Q: Which surface does this minibinder cover on its target, a SnoaL-like domain-containing protein from Actinomycetes?
Target: MADTADLARNYLSHLTNREWDAWSALLHPDVIYTTPQSRERRRGREAFLRFNQEYPGDWQLTEKWVLGDTDRAVIWFAWTVGDDCGDAQSFLSFDDSGRITEITEFWPEPYDDPDRATPATERF
Starting binder: ESFVEAAKKLKELLKEAKDNPKEKKDILFSLKDIFEAFWEFIEENEDDDEEVEEMLELQKEILKAF

Co-folded model of the target and the binder:
């Protein structure tokens, strides 16, 4: 199995480069994406793919650091959209085949755009 | 019992972990669990602004510590 840190770096790289086929191939079909600060959860690879494809703006993500172990990794990255910027942390869980089964993501600023939820978004 | 106090303790441990990636990772996942539990605990109470602001500041400080 590939190193989870390397898998996490590939995840971030494919995402920021809009390499959707390669990016989605890293995801388990039933992947769960959770943003606790907005109390939102999305279930399924297609829903998560659509969420990112429809996210507005010319956003770019840059790795600051990655830490991984056997079945989990943490990504700290910077994001930019035009003149705006910030940081975020993504916590990834992997199954035995190396596919991502869960992503929990935090932004240090308030998540203040809940109306960008897609139809597949669940509130908890 | 305070999520904020638990996060503060883990933040201090994270700073002391320095060049130990395994320890950093374990601490970061503990912080993830605390943050997730906090946000699930927060109800639709508008009067919790001070605790919410403190937690957001802690999350920002933890990101900036790296």
């Amino acid at each position: 199995m590939a190193d989870t840190a390397d898998l996490a770096r590939n995840y971030l790289s494919h995402l920021t480069n809009r390499e959707w086929d390669a990016w989605s191939a890293l995801l388990h079909p039933d992947v769960i994406y959770t943003t606790p600060q907005s109390r939102e959860r999305r279930r399924g690879r297609e829903a998560f793919l659509r969420f990112n494809q429809e996210y507005p703006g010319d956003w770019q993500l840059t790795e600051k650091w990655v830490l991984g172990d056997t079945d989990r990794a943490v990504i700290w990255f910077a994001w930019t959209v035009g003149d705006d910027c910030g940081d975020a942390q993504s916590f990834l869980s992997f199954d035995d085949s190396g596919r991502i089964t869960e992503i929990t993501e935090f932004w240090p600023e308030p998540y203040d755009d809940p109306d960008r939820a897609t139809p597949a978004t669940e509130r908890f | 019992e305070s999520f904020v106090e638990a996060a503060k303790k883990l933040k201090e441990l994270l700073k002391e972990a320095k060049d130990n990636p395994k320890e950093k990772k374990d601490i970061l996942f503990s912080l993830k669990d605390i943050f997730e539990a906090f946000w699930e605990f927060i109800e639709e109470n508008e009067d919790d602004d001070e605790e919410v602001e403190e937690m957001l500041e802690l999350q920002k400080e933890i990101l900036k510590a790296f």

A: Its second and third helices lie across the target's strands, over W65, L67, R72, V74, W76, F91 and F106, and reach loops around P36, D69 and P108. All structures and outcomes here are computed, with no experiment to confirm them. Edited residues always belong to the binder and their contact partners to the target. Each design is compared with the running best, initially the starting binder.

Q: Are L28->F, K32->Q and K60->E predicted to let the binder engage the target more strongly?

A: No, far less strongly. In helix 2, L28 rests on the target's V74 and K32 on F91, T104 and F106; in helix 3, K60 meets P108. The variant cannot be placed reliably, so no single edit can be blamed.

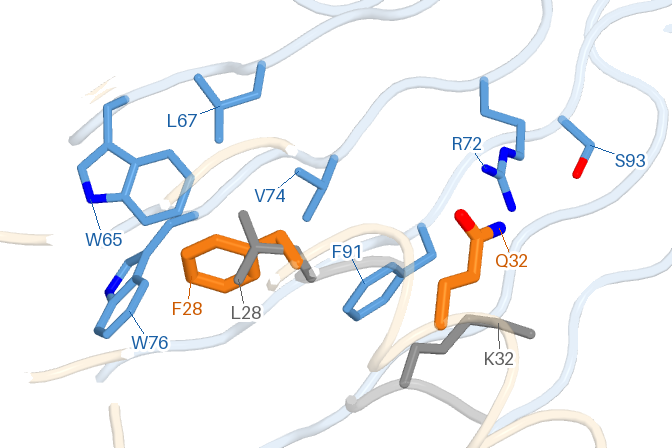
L28->F and K32->Q near target V74 and F91, with old side chains gray, new ones orange and target residues blue. Only one of the repeated predictions is pictured each time, with dashes for its possible hydrogen bonds; the text follows the consensus of the predictions, so the two can differ.

Q: Does the design with K25->V, K60->W and F66->A lose predicted affinity?

A: No, it gains affinity and becomes the running best. V25 gives up lysine's salt bridge to the target's D69, but removes a positive charge beside R72 and fits against L67, G68, D69 and R72. W60's broad ring extends the P108 contact to W76 and D87, while the terminal A66 still touches W65. Better packing plausibly helps, though the credit cannot be divided.

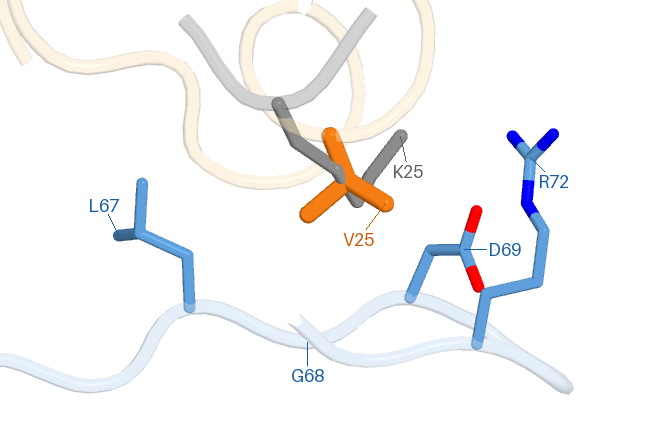
K25->V beside target L67, G68, D69 and R72.

Q: Is predicted binding gained or reduced with L63->N?

A: Gained, and the edit is kept. In helix 3, leucine lies against the target's W65, W76, Q89 and P108. Asparagine retains the backbone hydrogen bond to W65 and packs against both tryptophans, adding hydrogen bonds to them. Tryptophan rings carry an NH group, so a compact amide may suit this aromatic patch better than pure hydrocarbon.

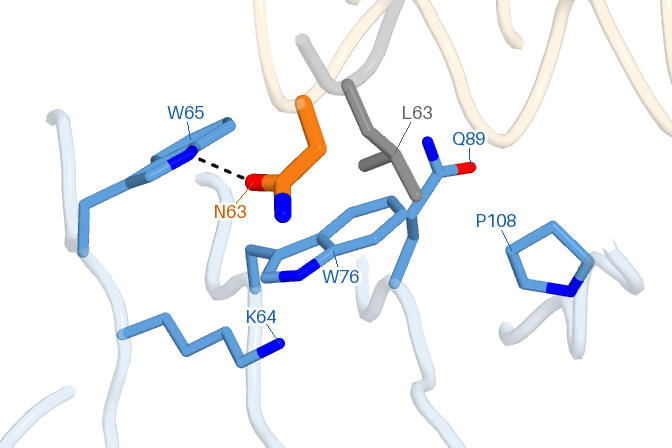
L63->N among target W65, W76, Q89 and P108.

Q: Claim: F29->D, E57->L and Q59->E make a better predicted binder than the running best. Agree or disagree?

A: Disagree; it binds far worse, with no dependable arrangement on the target. Beforehand, F29 covers the target's R72, V74 and F91, E57 sits near the like-charged D112, and Q59 makes a backbone hydrogen bond to Q89. Putting a charge on the greasy V74 and F91 patch is a plausible culprit, but is not tested alone.

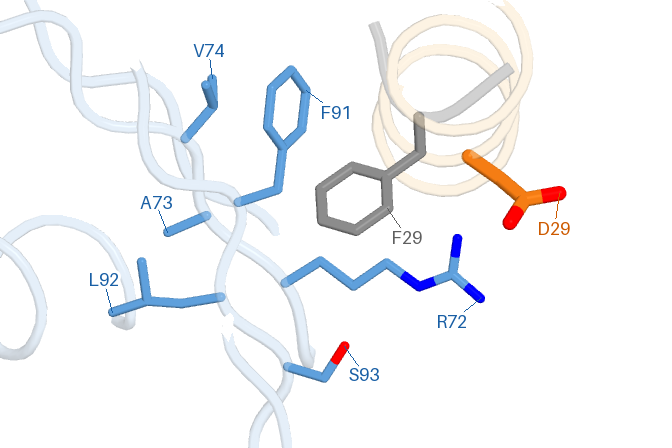
F29->D near target R72, V74 and F91.

Q: Is this binder improved by S30->K?

A: It appears not; predicted binding is about the same. Neither side chain at this helix 2 position touches the target consistently, which probably explains the indifference. S30 stays.

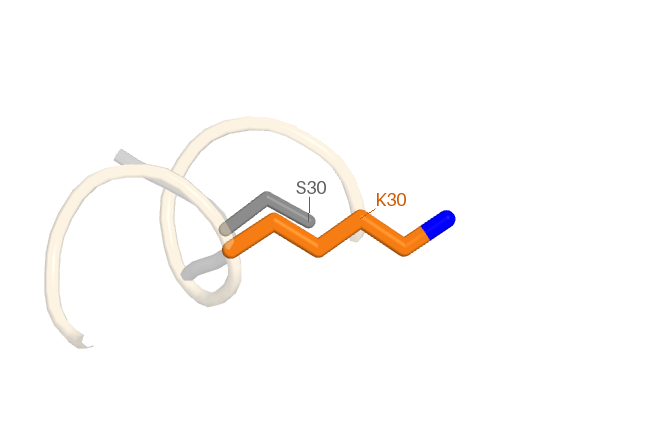
S30->K, with no target residue close enough to draw.

Q: With W39->S, would the binder be expected to hold the target more firmly?

A: No, less firmly, so W39 stays. This helix 2 tryptophan spans the target's P36, Q37 and F106 and makes a backbone hydrogen bond to R39. Serine reaches only P36, apparently too small to cover the patch.

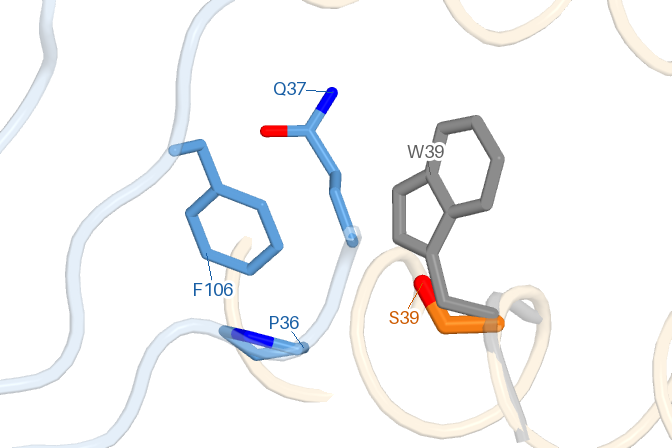
W39->S beside target P36, Q37 and F106.

Q: Will V25->I, W60->K and N63->L strengthen the modelled engagement?

A: No, they weaken it and are dropped. I25 touches the same residues as valine. K60 gains a salt bridge to the target's E109 but leaves W76, D87 and P110, and L63 loses asparagine's side-chain hydrogen bonds. Both reversals restore starting residues, so the result fits the earlier gains without isolating either.

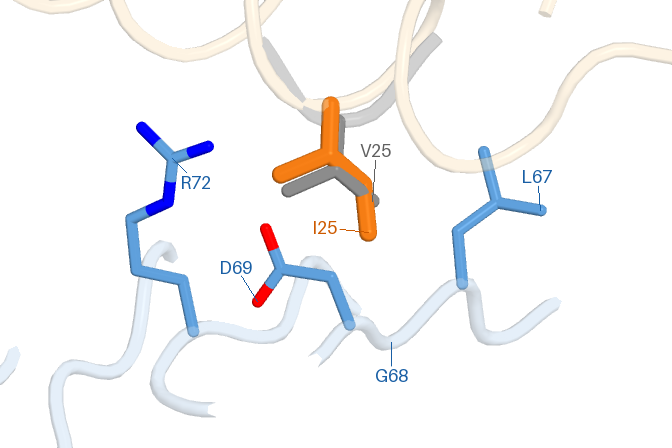
V25->I beside target L67, G68, D69 and R72.

Q: Does the F35->H variant lose predicted affinity?

A: Yes, affinity is lost. Both rings, projecting from helix 2, meet the target's F106, but the smaller, more polar histidine may be a poorer partner. Elsewhere, the binder's E36 leaves T104, and its W39 and N63 lose their backbone hydrogen bonds.

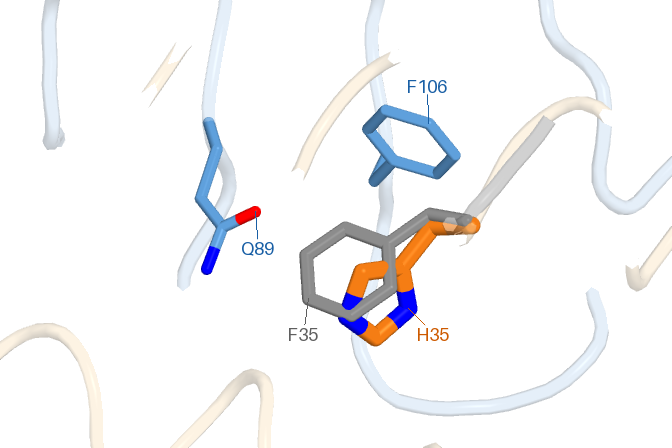
F35->H near target Q89 and F106.

Q: Is computed binding gained or reduced with K9->A and F35->Y?

A: Gained, and both carry forward. Position 9, in helix 1, has no lasting target contact either way. Y35 keeps a six-membered ring on the target's F106. The binder's Q59 gains a hydrogen bond to Q89, while its K32 leaves F106. Tyrosine is the likelier contributor given its location, but that is an inference.

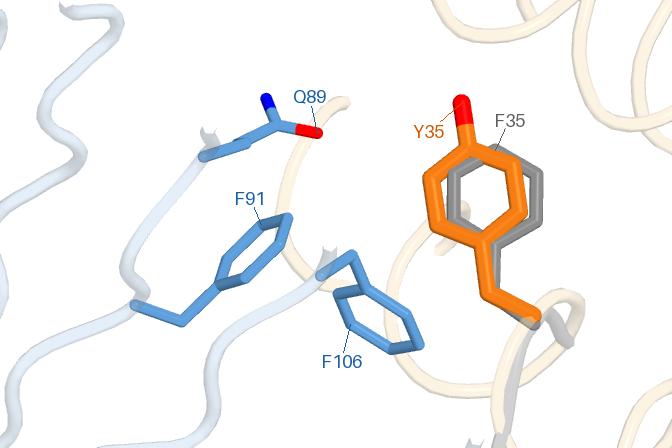
F35->Y near target Q89, F91 and F106.

Q: Claim: the N63->M variant is predicted to beat the running best. Agree or disagree?

A: Disagree; it binds far worse. N63 now packs against the target's W65 and W76 and hydrogen-bonds to Q89. Methionine keeps the backbone bond to W65 and touches W76, Q89 and P108, but loses the side-chain hydrogen bond. As with leucine, hydrophobic contact seems a poor substitute for the amide.

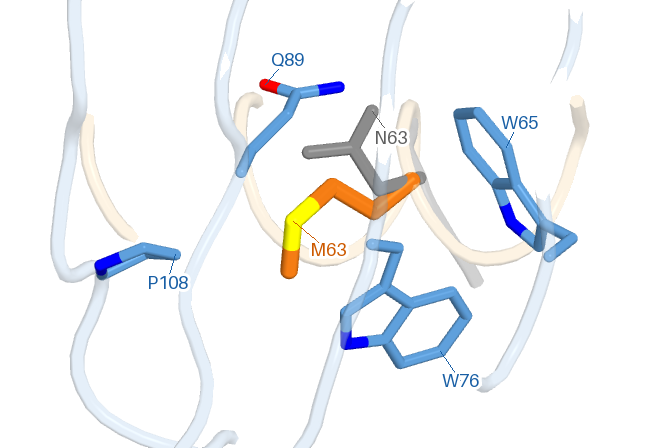
N63->M among target W65, W76, Q89 and P108.

Q: Do V25->Q, F29->G and E43->M improve the binder?

A: It appears not; predicted binding worsens greatly, and no trustworthy complex emerges. The edits replace V25 against the target's L67 to D69, remove the ring covering V74 and F91, and end E43's salt bridge with R39. Glycine may also destabilize helix 2, but these effects cannot be separated.

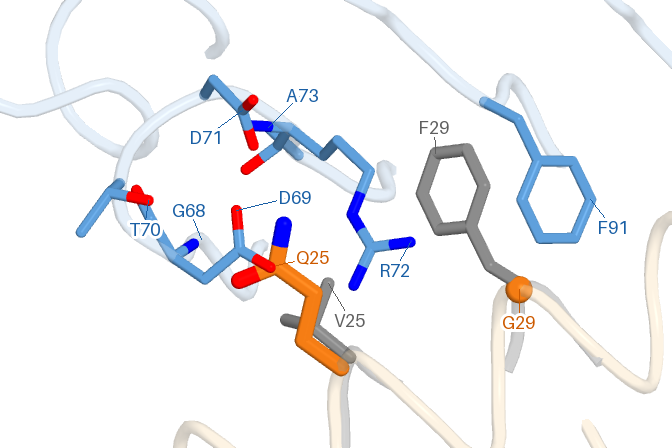
F29->G and V25->Q overlaid on the earlier design's pose, near target D69, R72 and F91.

Q: Would F29->L give a firmer modelled hold?

A: No, a much weaker one. Leucine keeps the contact with the target's R72 but loses V74 and F91, and the binder's Q59 loses its hydrogen bond to Q89. This isolated edit suggests that being hydrophobic is not enough here: the flat ring's reach matters.

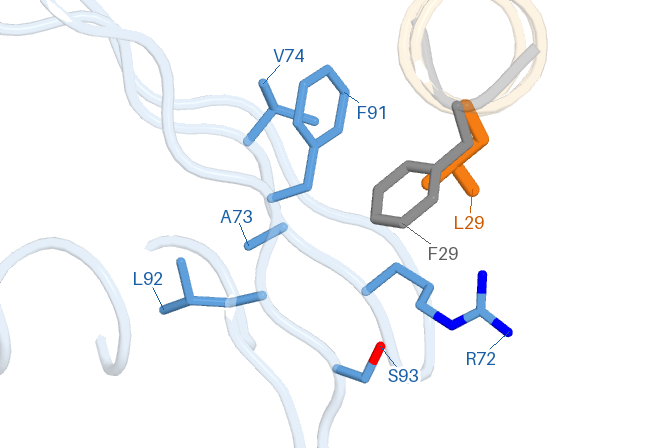
F29->L near target R72, V74 and F91.

Q: Are K22->T, V25->N and F29->G expected to make the binder engage more strongly?

A: No, far less strongly, and its position is uncertain. In the running best, K22 leans on the target's D69, V25 fits beside it, and F29 covers V74 and F91. Losing that ring is again a suspect, although the other edits could contribute.

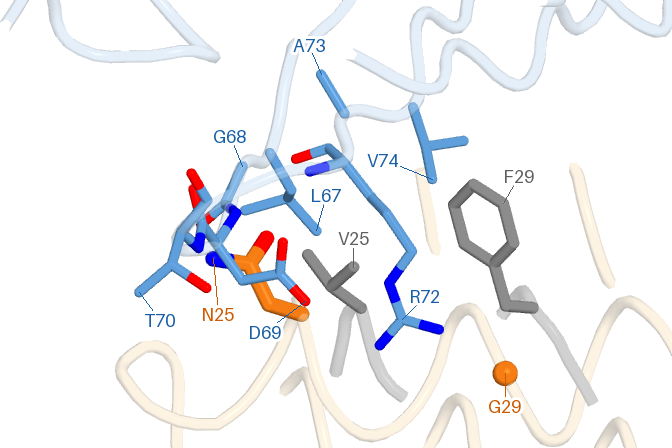
F29->G and V25->N overlaid on the earlier design's pose, near target L67, D69, R72 and V74.

Q: Does the design with D26->E and L56->F lose computed affinity?

A: Yes, affinity is lost. D26 forms a salt bridge with the target's R72, though it also sits near the like-charged D69; the longer glutamate only grazes R72. In helix 3, F56 meets P108 and E109 just as leucine does. Either the lost bridge or the added bulk could be responsible.

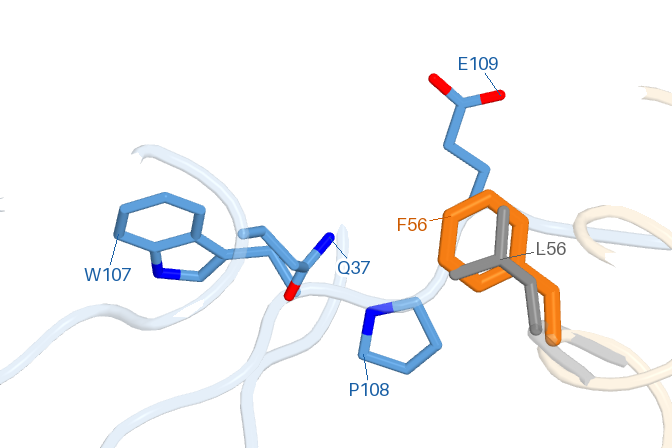
L56->F near target Q37, W107, P108 and E109.

Q: Is predicted binding gained or reduced with P21->E?

A: Neither; it is essentially unchanged, and P21 stays. Early in helix 2, proline just brushes the target's L67 and G68. Glutamate packs against both and hydrogen-bonds to G68's backbone. The contacts do not explain why this brings no benefit.

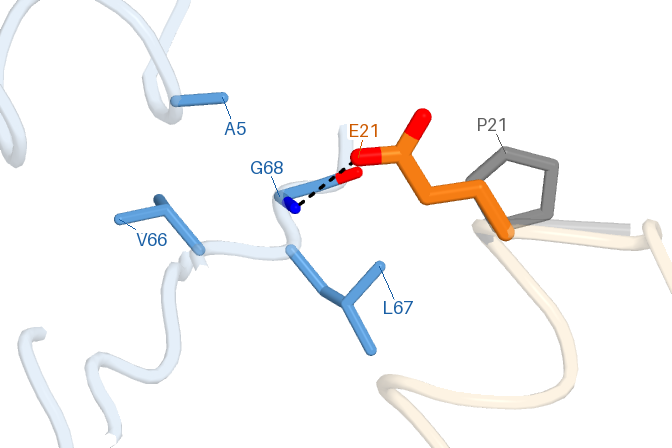
P21->E near target L67 and G68.

Q: Claim: E36->L, E53->D and A66->K give a better modelled binder. Agree or disagree?

A: Disagree; it binds far worse. Position 36 shifts from the target's T104 to P36, the shorter D53 loses Y111, and K66 adds L67 to its W65 contact. The binder's N63 also trades its hydrogen bond to Q89 for one to W65, and its L56 leaves P108. No single change clearly accounts for so large a drop.

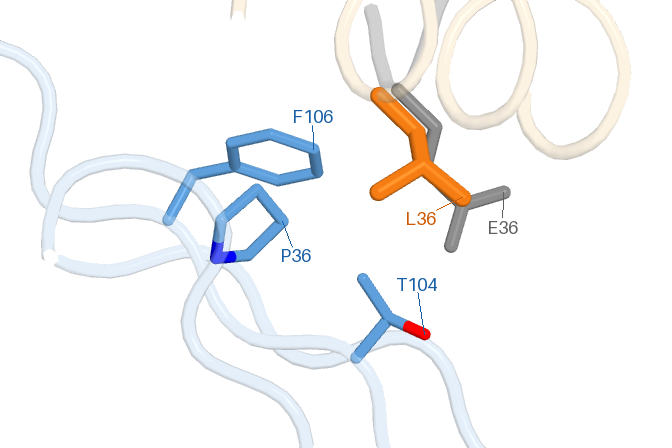
E36->L near target P36, T104 and F106.

Q: Is this binder improved by E57->Q?

A: It appears so; predicted binding strengthens and the edit is kept. Glutamine still rests on the target's Y111. The backbones of binder residues 56 and 57 now hydrogen-bond with the backbone of E109, which W60 also touches. Removing a negative charge near the target's acidic E109 and D112 probably lets this loop settle against helix 3.

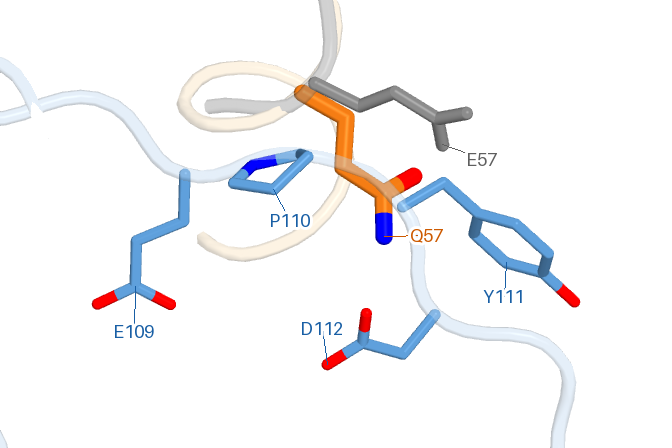
E57->Q beside target E109, P110, Y111 and D112.

Q: With E43->A and L56->F, would the predicted grip be firmer?

A: No, less firm. A43 still touches the target's R39. F56 adds P108 but loses the backbone hydrogen bond with E109, and the binder's Q59 and W60 lose hydrogen bonds to Q89 and D87. The bulky ring may disturb the fit of helix 3, though it is never tested alone.

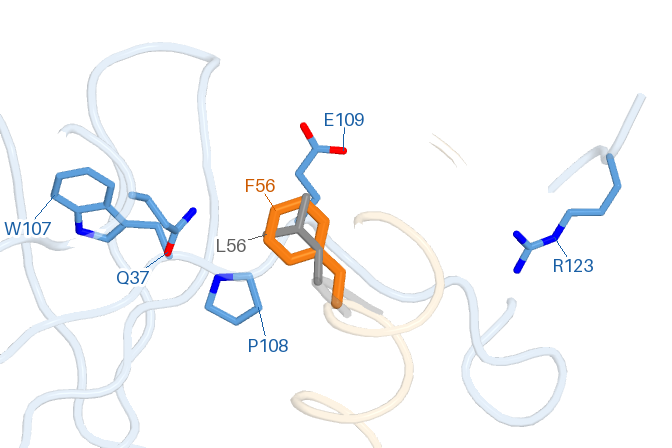
L56->F near target W107, P108, E109 and R123.

Q: Will E40->D and N63->M let the binder engage more strongly in the prediction?

A: No, less strongly. In helix 2, D40 forms a salt bridge with the target's R39 where glutamate had no stable partner. M63 again gives up the hydrogen bond to Q89 and the packing on W65. Given methionine's earlier result, it probably outweighs any help from the bridge.

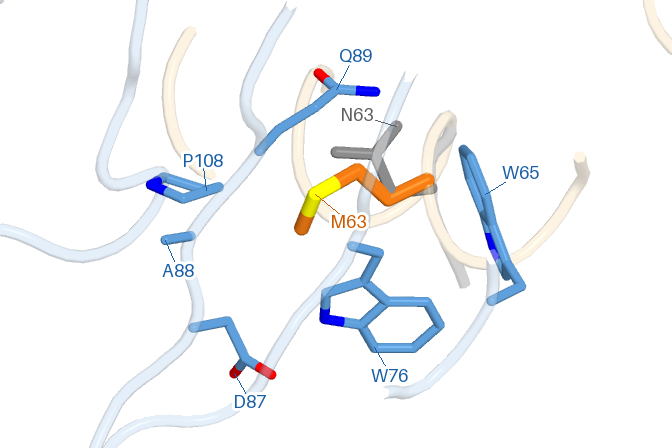
N63->M among target W65, W76, Q89 and P108.

Q: Which design is best overall?

A: The one carrying K9->A, K25->V, F35->Y, E57->Q, K60->W, L63->N and F66->A. It is predicted to bind far better than the start, with a confidently modelled interface.
Final binder: ESFVEAAKALKELLKEAKDNPKEKVDILFSLKDIYEAFWEFIEENEDDDEEVEEMLQLQWEINKAA

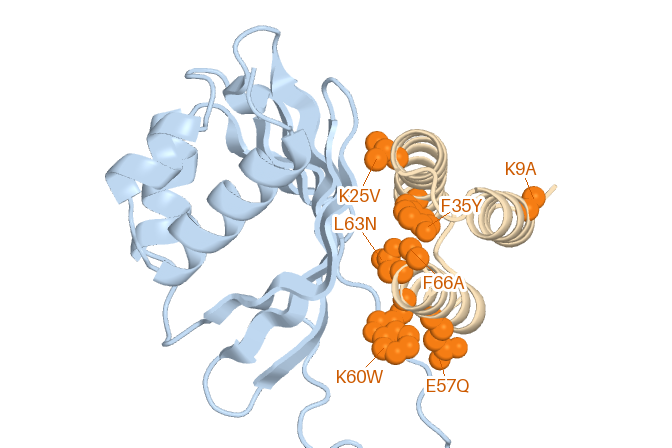
The final complex, with the target pale blue, the binder pale orange and side chains that differ from the start as orange spheres.

Q: What does this target want from a binder?

A: Along helix 2, the predictions favor broad aromatic side chains: phenylalanine at 29 over the target's R72, V74 and F91, tyrosine or phenylalanine at 35 against F106, and tryptophan at 39 across P36, Q37 and F106. Valine at 25 and aspartate at 26 appear to suit the area around D69 and R72, though neither is tested alone.

Along helix 3, they favor amides: asparagine at 63, hydrogen-bonding among the target's W65, W76 and Q89, and uncharged glutamine at 57 beside the acidic loop. Tryptophan at 60, spanning W76, D87 and P108, also belongs to the favored design.

They argue against smaller side chains at 29 and 39, histidine at 35, leucine or methionine at 63, a negative charge at 57 and, more tentatively, phenylalanine at 56. The edits at 21 and 30 make little difference, and an added salt bridge or hydrogen bond does not guarantee better predicted binding.